Side-chain swaps in a minibinder against a Geoalkalibacter ferritin family protein

A helical surface that mixes nonpolar side chains with charged ones poses a problem for a binder. Covering leucine and isoleucine releases ordered water, but covering a neighboring lysine or glutamate is costly unless that charge finds a partner. Here a 69-residue minibinder meets such a surface on a ferritin family protein from Geoalkalibacter. Every structure and every effect on binding described below comes from computation, with nothing measured.

Target sequence: MNTLLKICCEVERTVAAIYHQLAEDQTLSLEVRSMFRELARDEEDHAIQLECALEVPRELMESQVEVDAALGKAQSLLEKARLILDGLERHPISQADVLKISMELEKNFREMHLFALVTFPDEKTKKMFSRFARYEADHLALLKTFRKGYAPVS

Starting binder: SKMTLEEMKAAFAEDWKKVDELLAKAGGLSEEEKEEYRQKLLYVYIQFLLTNDPEKYAKDVAAIKKEIQ

Modelled complex:
Amino acid sequence: MNTLLKICCEVERTVAAIYHQLAEDQTLSLEVRSMFRELARDEEDHAIQLECALEVPRELMESQVEVDAALGKAQSLLEKARLILDGLERHPISQADVLKISMELEKNFREMHLFALVTFPDEKTKKMFSRFARYEADHLALLKTFRKGYAPVS
Amino acid sequence: SKMTLEEMKAAFAEDWKKVDELLAKAGGLSEEEKEEYRQKLLYVYIQFLLTNDPEKYAKDVAAIKKEIQ
């Protein structure tokens, strides 16, 4: 369990780095860069949640996954995320292509979230970790909006 | 039936090298135009990593190589 949580934390941090790289790309519109800053912050919050979970006594957490299979998947996703980050640092791509890639990222990496990996039978512990998810934007909905070329409407 | 990550990395490394060779031989391309082809190839690779679709990857890479020539 601890090794799985550590690798998933590295995955979340690498995905945050991808979104931060995109937020710094001056060829992207201001609005798209602002969206990527929000996505990066959300992934950093996911990494913090995983780090905090490493401090929770094991009797207070239950696995929702087969740990060995999930670890293999997480290690593969970590290497993929590192390859993508390295590529984007060297060869920034167009805004339309970046939005398509980001949607595929979200689909591939959604299983690295703390609540996809474990449950907390203790309600006090569960409530402590669930607070962050209440303030997170719907990443796919945001990406779909910008991909279609609509201005964000509030 | 899907490619392993190591097979994907190896295929891309080979294709990147071949595209670099084609760009070096191509007459009339600016450095900006050459970079645009490298960006297209990177996009194709990232989609390959995320979707694991070797048929689409091979088709898209072949199209890039043909366009350079």

The site consists of two target helices and the loop between them, which carries H91, P92 and I93. The binder lays its second helix along this surface, with further contacts from its first. All swaps are in the binder. Each variant is made from and compared with the template, the best design so far.

Variant 1 is L5->F + E6->D + E35->A + L50->I. In the template, L5 rests on target E79 and K80, E6 lies near the like-charged E79, and E35 hydrogen-bonds to target H91. L50 sits against target I84, E104, L105 and N108, with a backbone hydrogen bond to N108. The combination is predicted to impair binding severely, and no reliable pose emerges. Alanine cannot keep the bond to H91, and isoleucine branches closer to the backbone than leucine, but the blame cannot be divided.

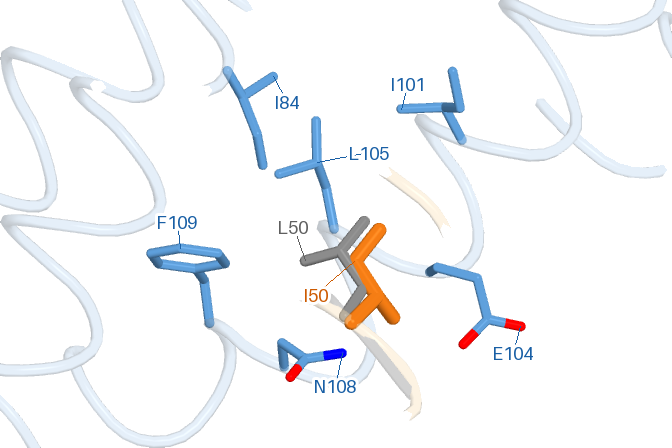
L50->I on the template's pose near target I84, E104, L105 and N108, with the old side chain gray, the new one orange and target residues blue. The close-ups each come from a single predicted structure, whose polar contacts are dashed; a bond that most other predictions lack is treated as absent in the text.

Variant 2 is R38->N + Q39->S + L50->R. Binder R38 leans on target H91, Q39 touches target P92 and I93 and hydrogen-bonds to the P92 backbone, and L50 covers target I84 and L105. This is expected to be a far weaker binder, with no dependable placement. The shorter side chains may fall short of the loop, while arginine brings a charge to a partly nonpolar patch.

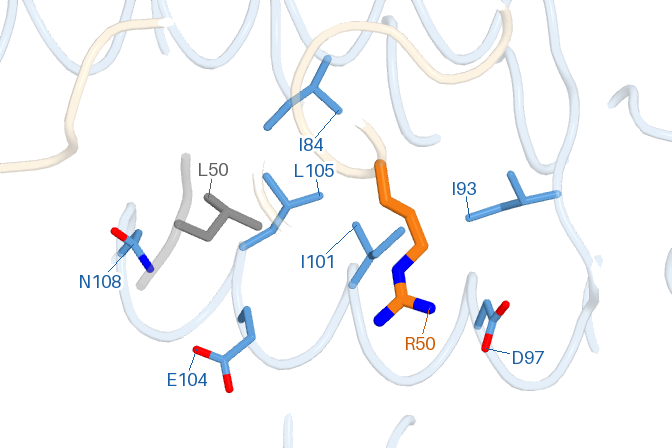
L50->R overlaid on the template's pose, with target I84, I101, E104, L105 and N108.

Variant 3 is the single swap I46->M, in the middle of the second helix, where isoleucine contacts target I84, L88 and I101. It is predicted to improve binding and becomes the template. Methionine keeps those partners and also reaches target G87. Nearby, binder Q47 gains contact with target I101, L49 with K80 and T51 with E104, while Q39 loses I93. Glycine leaves a hollow in a helix surface, and a long, flexible side chain probably fills it better than a β-branched one.

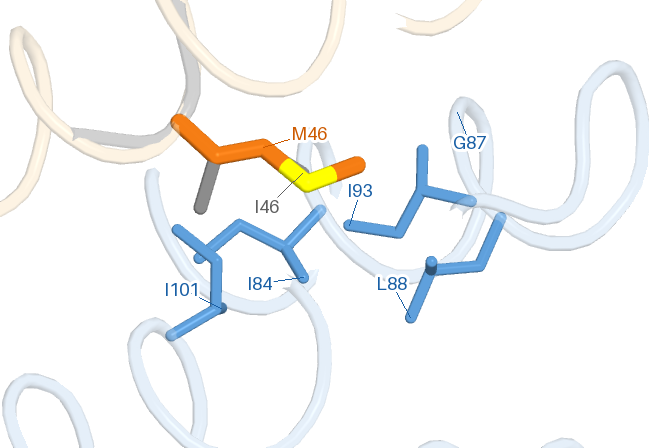
I46->M among target I84, G87, L88, I93 and I101.

Variant 4 combines L5->K + E6->I + W16->L + L50->G. Binder L5 and E6 face target E79, W16 lies on target H91, and L50 covers target I84, E104 and L105. The expected result is a much weaker binder whose position is uncertain. Glycine removes the packing at 50 and tends to loosen helices, and lysine at 5 could repel target K80, so there are several plausible causes.

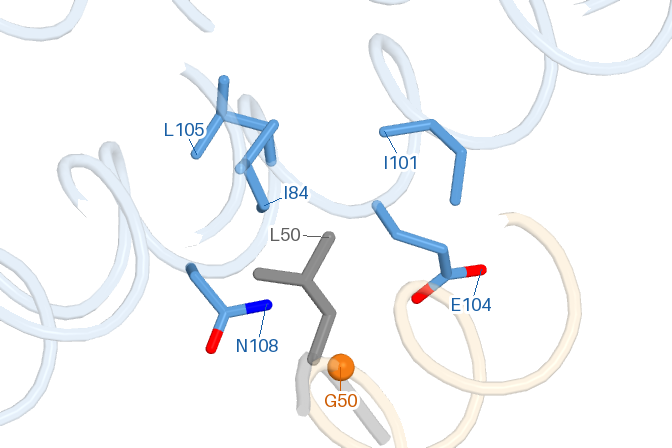
L50->G placed on the template's pose beside target I84, E104, L105 and N108.

Variant 5, M46->A, trims the side chain that spans target I84, G87, L88 and I101. This swap alone is predicted to impair binding greatly. The binder adopts a different pose, in which A46 touches target L83 and I84. A methyl group apparently cannot fill the space, which suggests that position 46 helps fix where the helix sits.

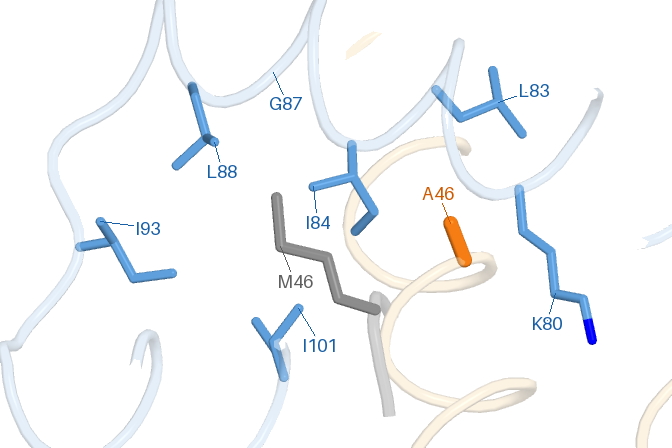
M46->A with target L83, I84, G87, L88 and I101.

Variant 6 is K9->Y + R38->V + Y43->H. Binder K9 forms a salt bridge with target E79 and touches L83, R38 starts out against target H91, and Y43 lies across target I93, D97, K100 and I101. A far weaker binder is expected, and the model finds no convincing pose. Histidine is smaller and more polar than tyrosine and may cover the isoleucines poorly, though the other swaps could also matter.

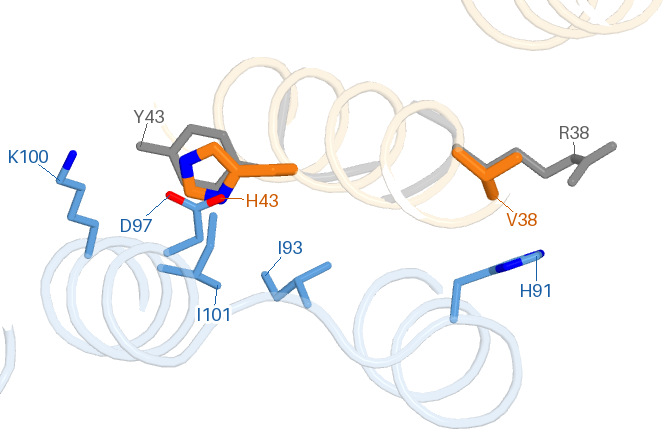
Y43->H and R38->V on the template's pose, near target H91, I93, D97, K100 and I101.

Variant 7 changes the second helix with Y43->P + V44->G + T51->E. Y43 covers target I93 and I101, V44 has no lasting target contact, and T51 touches target E104. These swaps are predicted to impair binding drastically, leaving the pose unresolved. Proline lacks the amide hydrogen a helix needs, and an adjacent glycine adds flexibility, so the helix itself may suffer. E51 could also repel target E104.

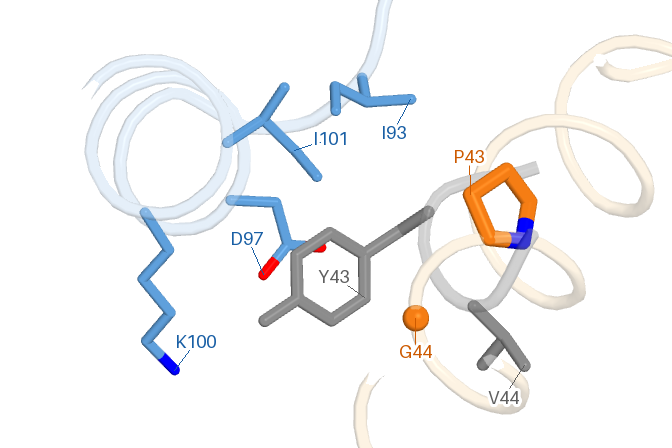
Y43->P and V44->G superposed on the template's pose, with target I93, D97, K100 and I101.

Variant 8 is L42->V + Q47->Y + L50->E. Binder L42 lies against target G87 and H91, Q47 against target I101, and L50 against target I84, E104 and L105. It is expected to be a much weaker binder and has no trustworthy pose. Glutamate at 50 would put a carboxylate between nonpolar residues and the acidic E104, and valine may be too short to reach G87.

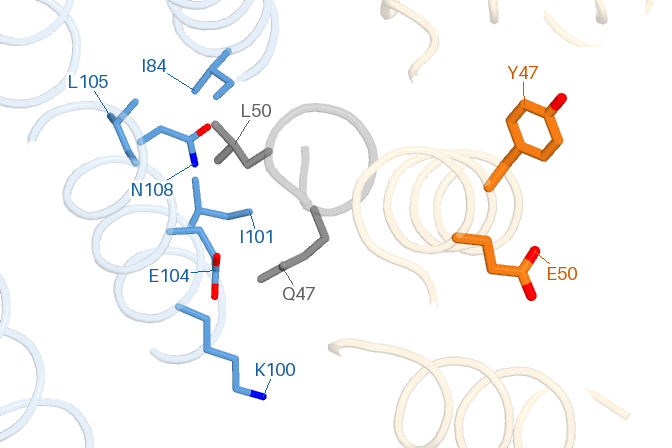
L50->E and Q47->Y on the template's pose, facing target I84, K100, I101, E104 and L105.

Variant 9 is M8->K + M46->I + P54->V + K65->M. Of these, only M46 steadily touches the target, around G87 and L88, while M8 is in the first helix and P54 and K65 are in the third. The set is predicted to impair binding heavily, and no clear pose forms. Restoring isoleucine presumably gives up the earlier gain, but the starting design docks with I46, so the other swaps probably contribute, perhaps through the binder's own fold.

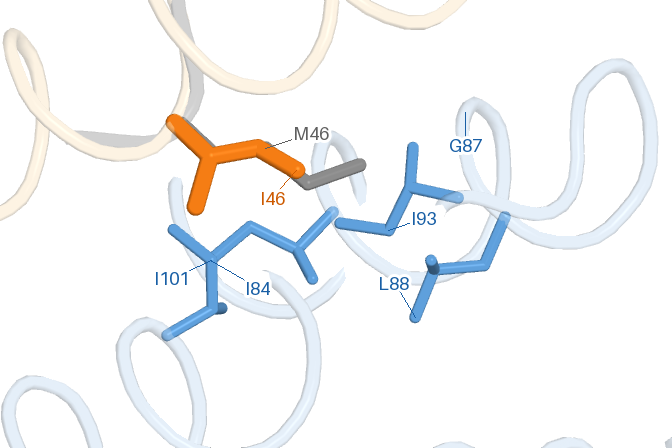
M46->I laid onto the template's pose among target I84, G87, L88, I93 and I101.

Variant 10 is L5->I + M46->F + Q47->L + L50->I. In the template, L5 touches target E79 and K80, and the other three line the target surface formed by I84, L88, I101 and L105. The variant is expected to be a far weaker binder. Yet I5 adds target S76, F46 adds I93, L47 adds E104, and I50 adds I101 and packing on N108. Binder K40 also pairs with target D97 and L42 reaches I93, while L49 loses its packing on K80. These contacts do not explain the result, although a rigid ring at 46 or branching at 50 might fit awkwardly.

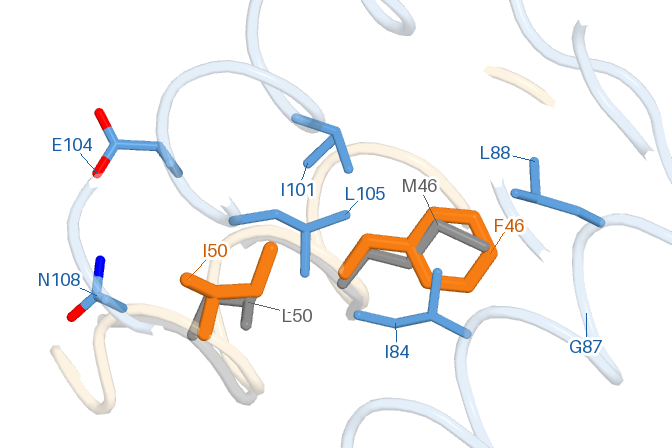
L50->I and M46->F against target I84, G87, L88, I101, L105 and N108.

Variant 11 is E6->M + K9->V + Y43->M. Binder E6 is close to target E79, K9 pairs with that glutamate and touches L83, and Y43 extends from target I93 to K100. Together the swaps are predicted to impair binding sharply. M6 makes no lasting contact, V9 only grazes target L83, and M43 keeps D97, K100 and I101 but misses I93. Binder L49 and T51 also lose packing on target K80 and E104. Any relief of repulsion at 6 seems outweighed by the lost salt bridge and thinner packing.

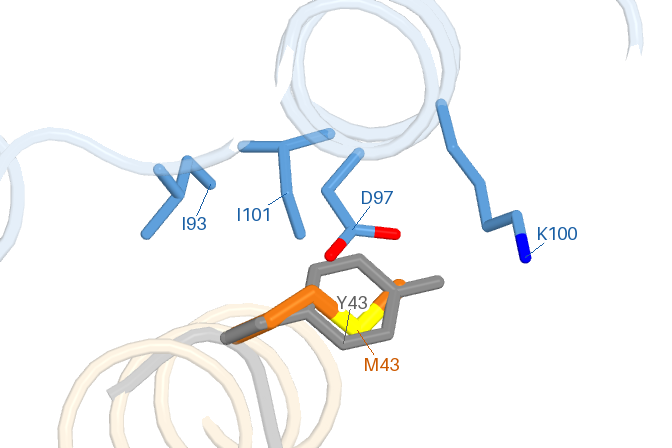
Y43->M beside target I93, D97, K100 and I101.

Variant 12 is L5->I + Y43->F + Q47->D. L5 rests on target E79 and K80, Y43 on target I93, D97, K100 and I101, and Q47 on I101. This is expected to be a stronger binder, and all three swaps enter the template. I5 extends to target S76, and F43 keeps the tyrosine's partners, so the hydroxyl appears dispensable. D47 forms a salt bridge with target K100, though it also sits near E104. Any of the three could supply the gain.

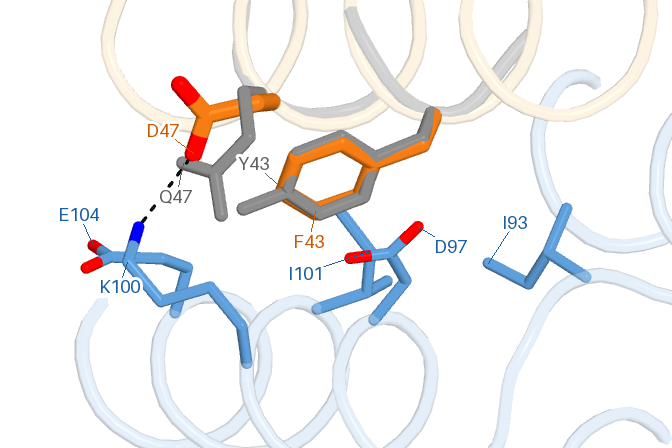
Y43->F and Q47->D with target I93, D97, K100, I101 and E104.

Variant 13 is M8->K + E36->K + V44->F + N52->D. None of the old residues, including N52 in the loop after the second helix, is in steady contact with the target. The set is predicted to improve binding and is carried forward whole. D52 forms a salt bridge with target K80, and the unchanged binder K40 gains one with target D97. K8 lies near the like-charged K80, while K36 and F44 stay off the target. The new charge pairs at the rim are a plausible cause, though no swap is isolated. Evidently K8, also present in variant 9, can be tolerated.

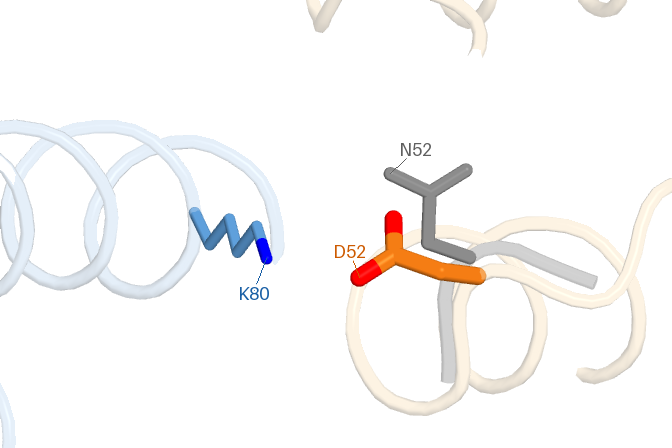
N52->D next to target K80.

Variant 14, F43->E, replaces the ring lying over target I93, D97, K100 and I101. It is expected to be a far weaker binder, without any reliable pose. Although target K100 offers a possible partner, glutamate would cover the isoleucines poorly and approach the acidic D97. This single swap supports a need for nonpolar surface at 43.

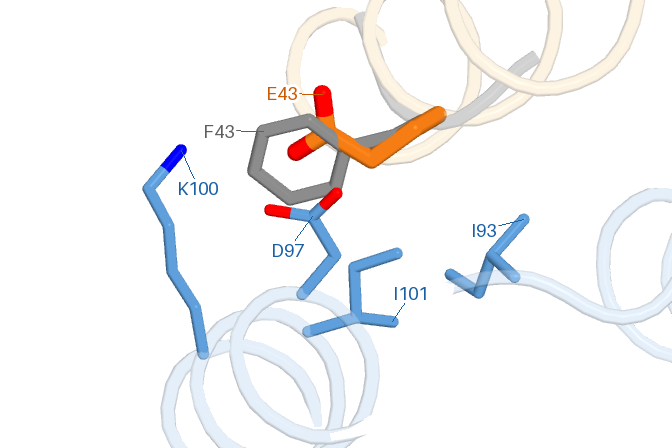
F43->E near target I93, D97, K100 and I101.

Variant 15 is D47->Y, at the aspartate that pairs with target K100 and sits near E104. Binding is predicted to stay about the same, and the template keeps D47. The tyrosine settles against target I101 and E104. New packing and less repulsion may offset the lost salt bridge. This also makes Y47 a less likely cause of the loss in variant 8.

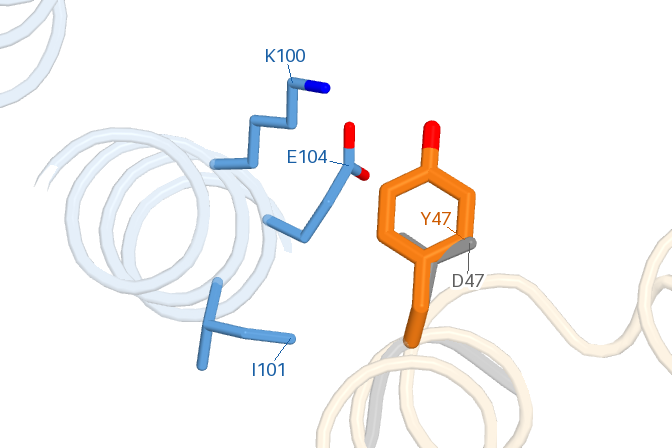
D47->Y with target K100, I101 and E104.

Variant 16 is E6->K + F43->H + L49->E + T51->K. Binder E6 is near target E79, F43 covers target I93 and I101, and T51 touches target E104. L49 rests on target L83 and has a backbone hydrogen bond to K80. The combination is predicted to impair binding severely, with no settled pose. Both lysines could in principle pair with target glutamates, but polar residues at 43 and 49 probably sacrifice more important packing.

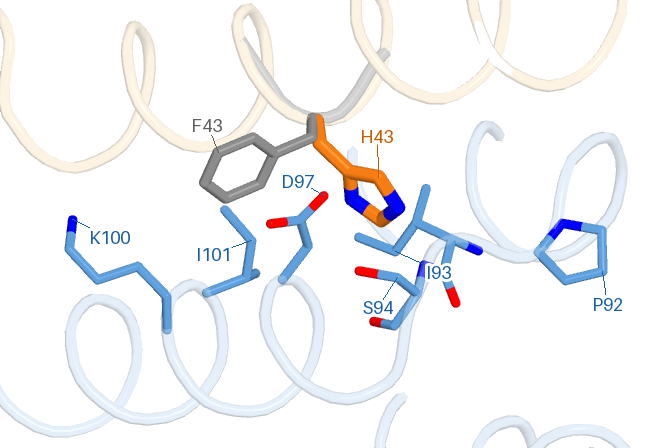
F43->H overlaid on the template's pose near target P92, I93, D97, K100 and I101.

Variant 17 is Q39->M. The glutamine touches target P92 and hydrogen-bonds to its backbone. With this one swap, a much weaker binder is expected. M39 instead contacts target P57, outside the original site, which suggests a shifted pose. Binder F43 loses target I93, and D47 moves away from E104. Methionine is similar in size but cannot donate the hydrogen bond, which likely holds the helix against the loop.

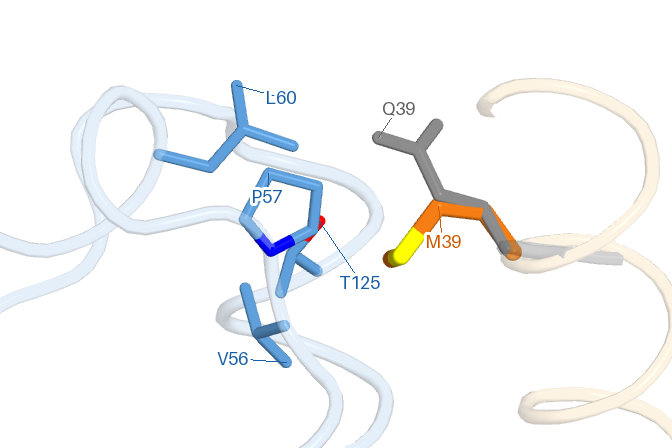
Q39->M, with the template binder laid onto the variant's pose, near target V56, P57, L60 and T125.

Variant 18 is E35->A + K40->Y + F43->Y + M46->I. Binder E35 hydrogen-bonds to target H91, K40 pairs with target D97, and F43 and M46 cover the nonpolar patch around target I101. These swaps are predicted to impair binding greatly, and the pose is left in doubt. Y43 and I46 both dock in the starting design, so removing the polar links at 35 and 40 probably adds to any cost of reverting them.

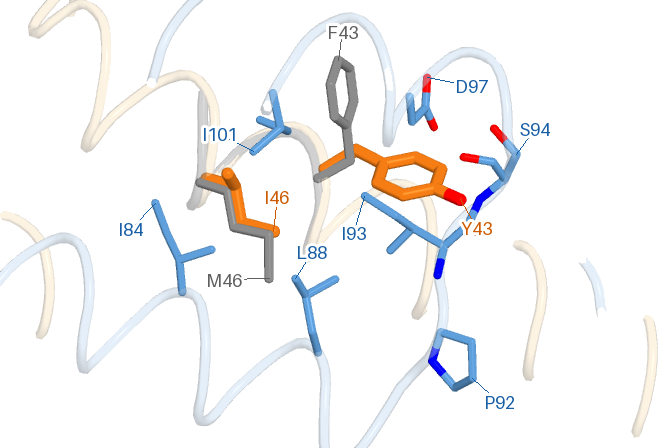
F43->Y and M46->I on the template's pose, with target I84, L88, I93, D97 and I101.

Variant 19, E35->Y, replaces the hydrogen-bond partner of target H91. It is expected to be a weaker binder, so E35 stays. Y35 lies against the histidine without the hydrogen bond, binder L42 gains target I93, and D47 is no longer close to target E104. Ring contact seems an incomplete substitute for the carboxylate's polar interaction.

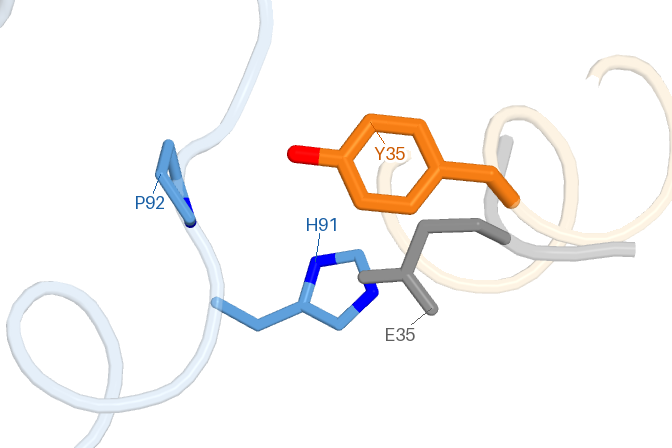
E35->Y beside target H91 and P92.

The best design overall is variant 13, which carries L5->I + M8->K + E36->K + Y43->F + V44->F + I46->M + Q47->D + N52->D. It is expected to be a far stronger binder than the starting design, and its interface is modelled with confidence.

Final binder: SKMTIEEKKAAFAEDWKKVDELLAKAGGLSEEEKEKYRQKLLFFYMDFLLTDDPEKYAKDVAAIKKEIQ

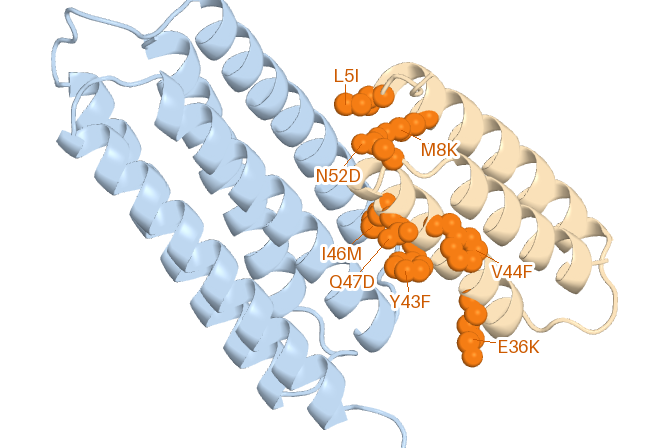
The whole final complex, with the target pale blue, the binder pale orange and side chains that differ from the start as orange spheres.

For this target, the predictions favor a nonpolar core on an intact second helix. Binder position 46 does best with a long, flexible methionine over target I84, G87, L88 and I101, and position 43 with a phenylalanine across I93 and I101. Leucines at 42, 49 and 50 complete the core, though they are changed only alongside other residues, so their individual importance is less certain.

At the target loop, the predictions favor hydrogen-bonding side chains, with binder Q39 reaching the P92 backbone and E35 reaching H91. Around the rim, the best design pairs binder K40 with target D97, D47 with K100 and D52 with K80, although tyrosine serves about as well at 47. The clearest things to avoid are a very small residue at 46, an acid at 43, and loss of the hydrogen bonds at 39 and 35. The combined swaps also argue against charges or helix breakers in the core, and against assuming that extra nonpolar contact will raise predicted affinity.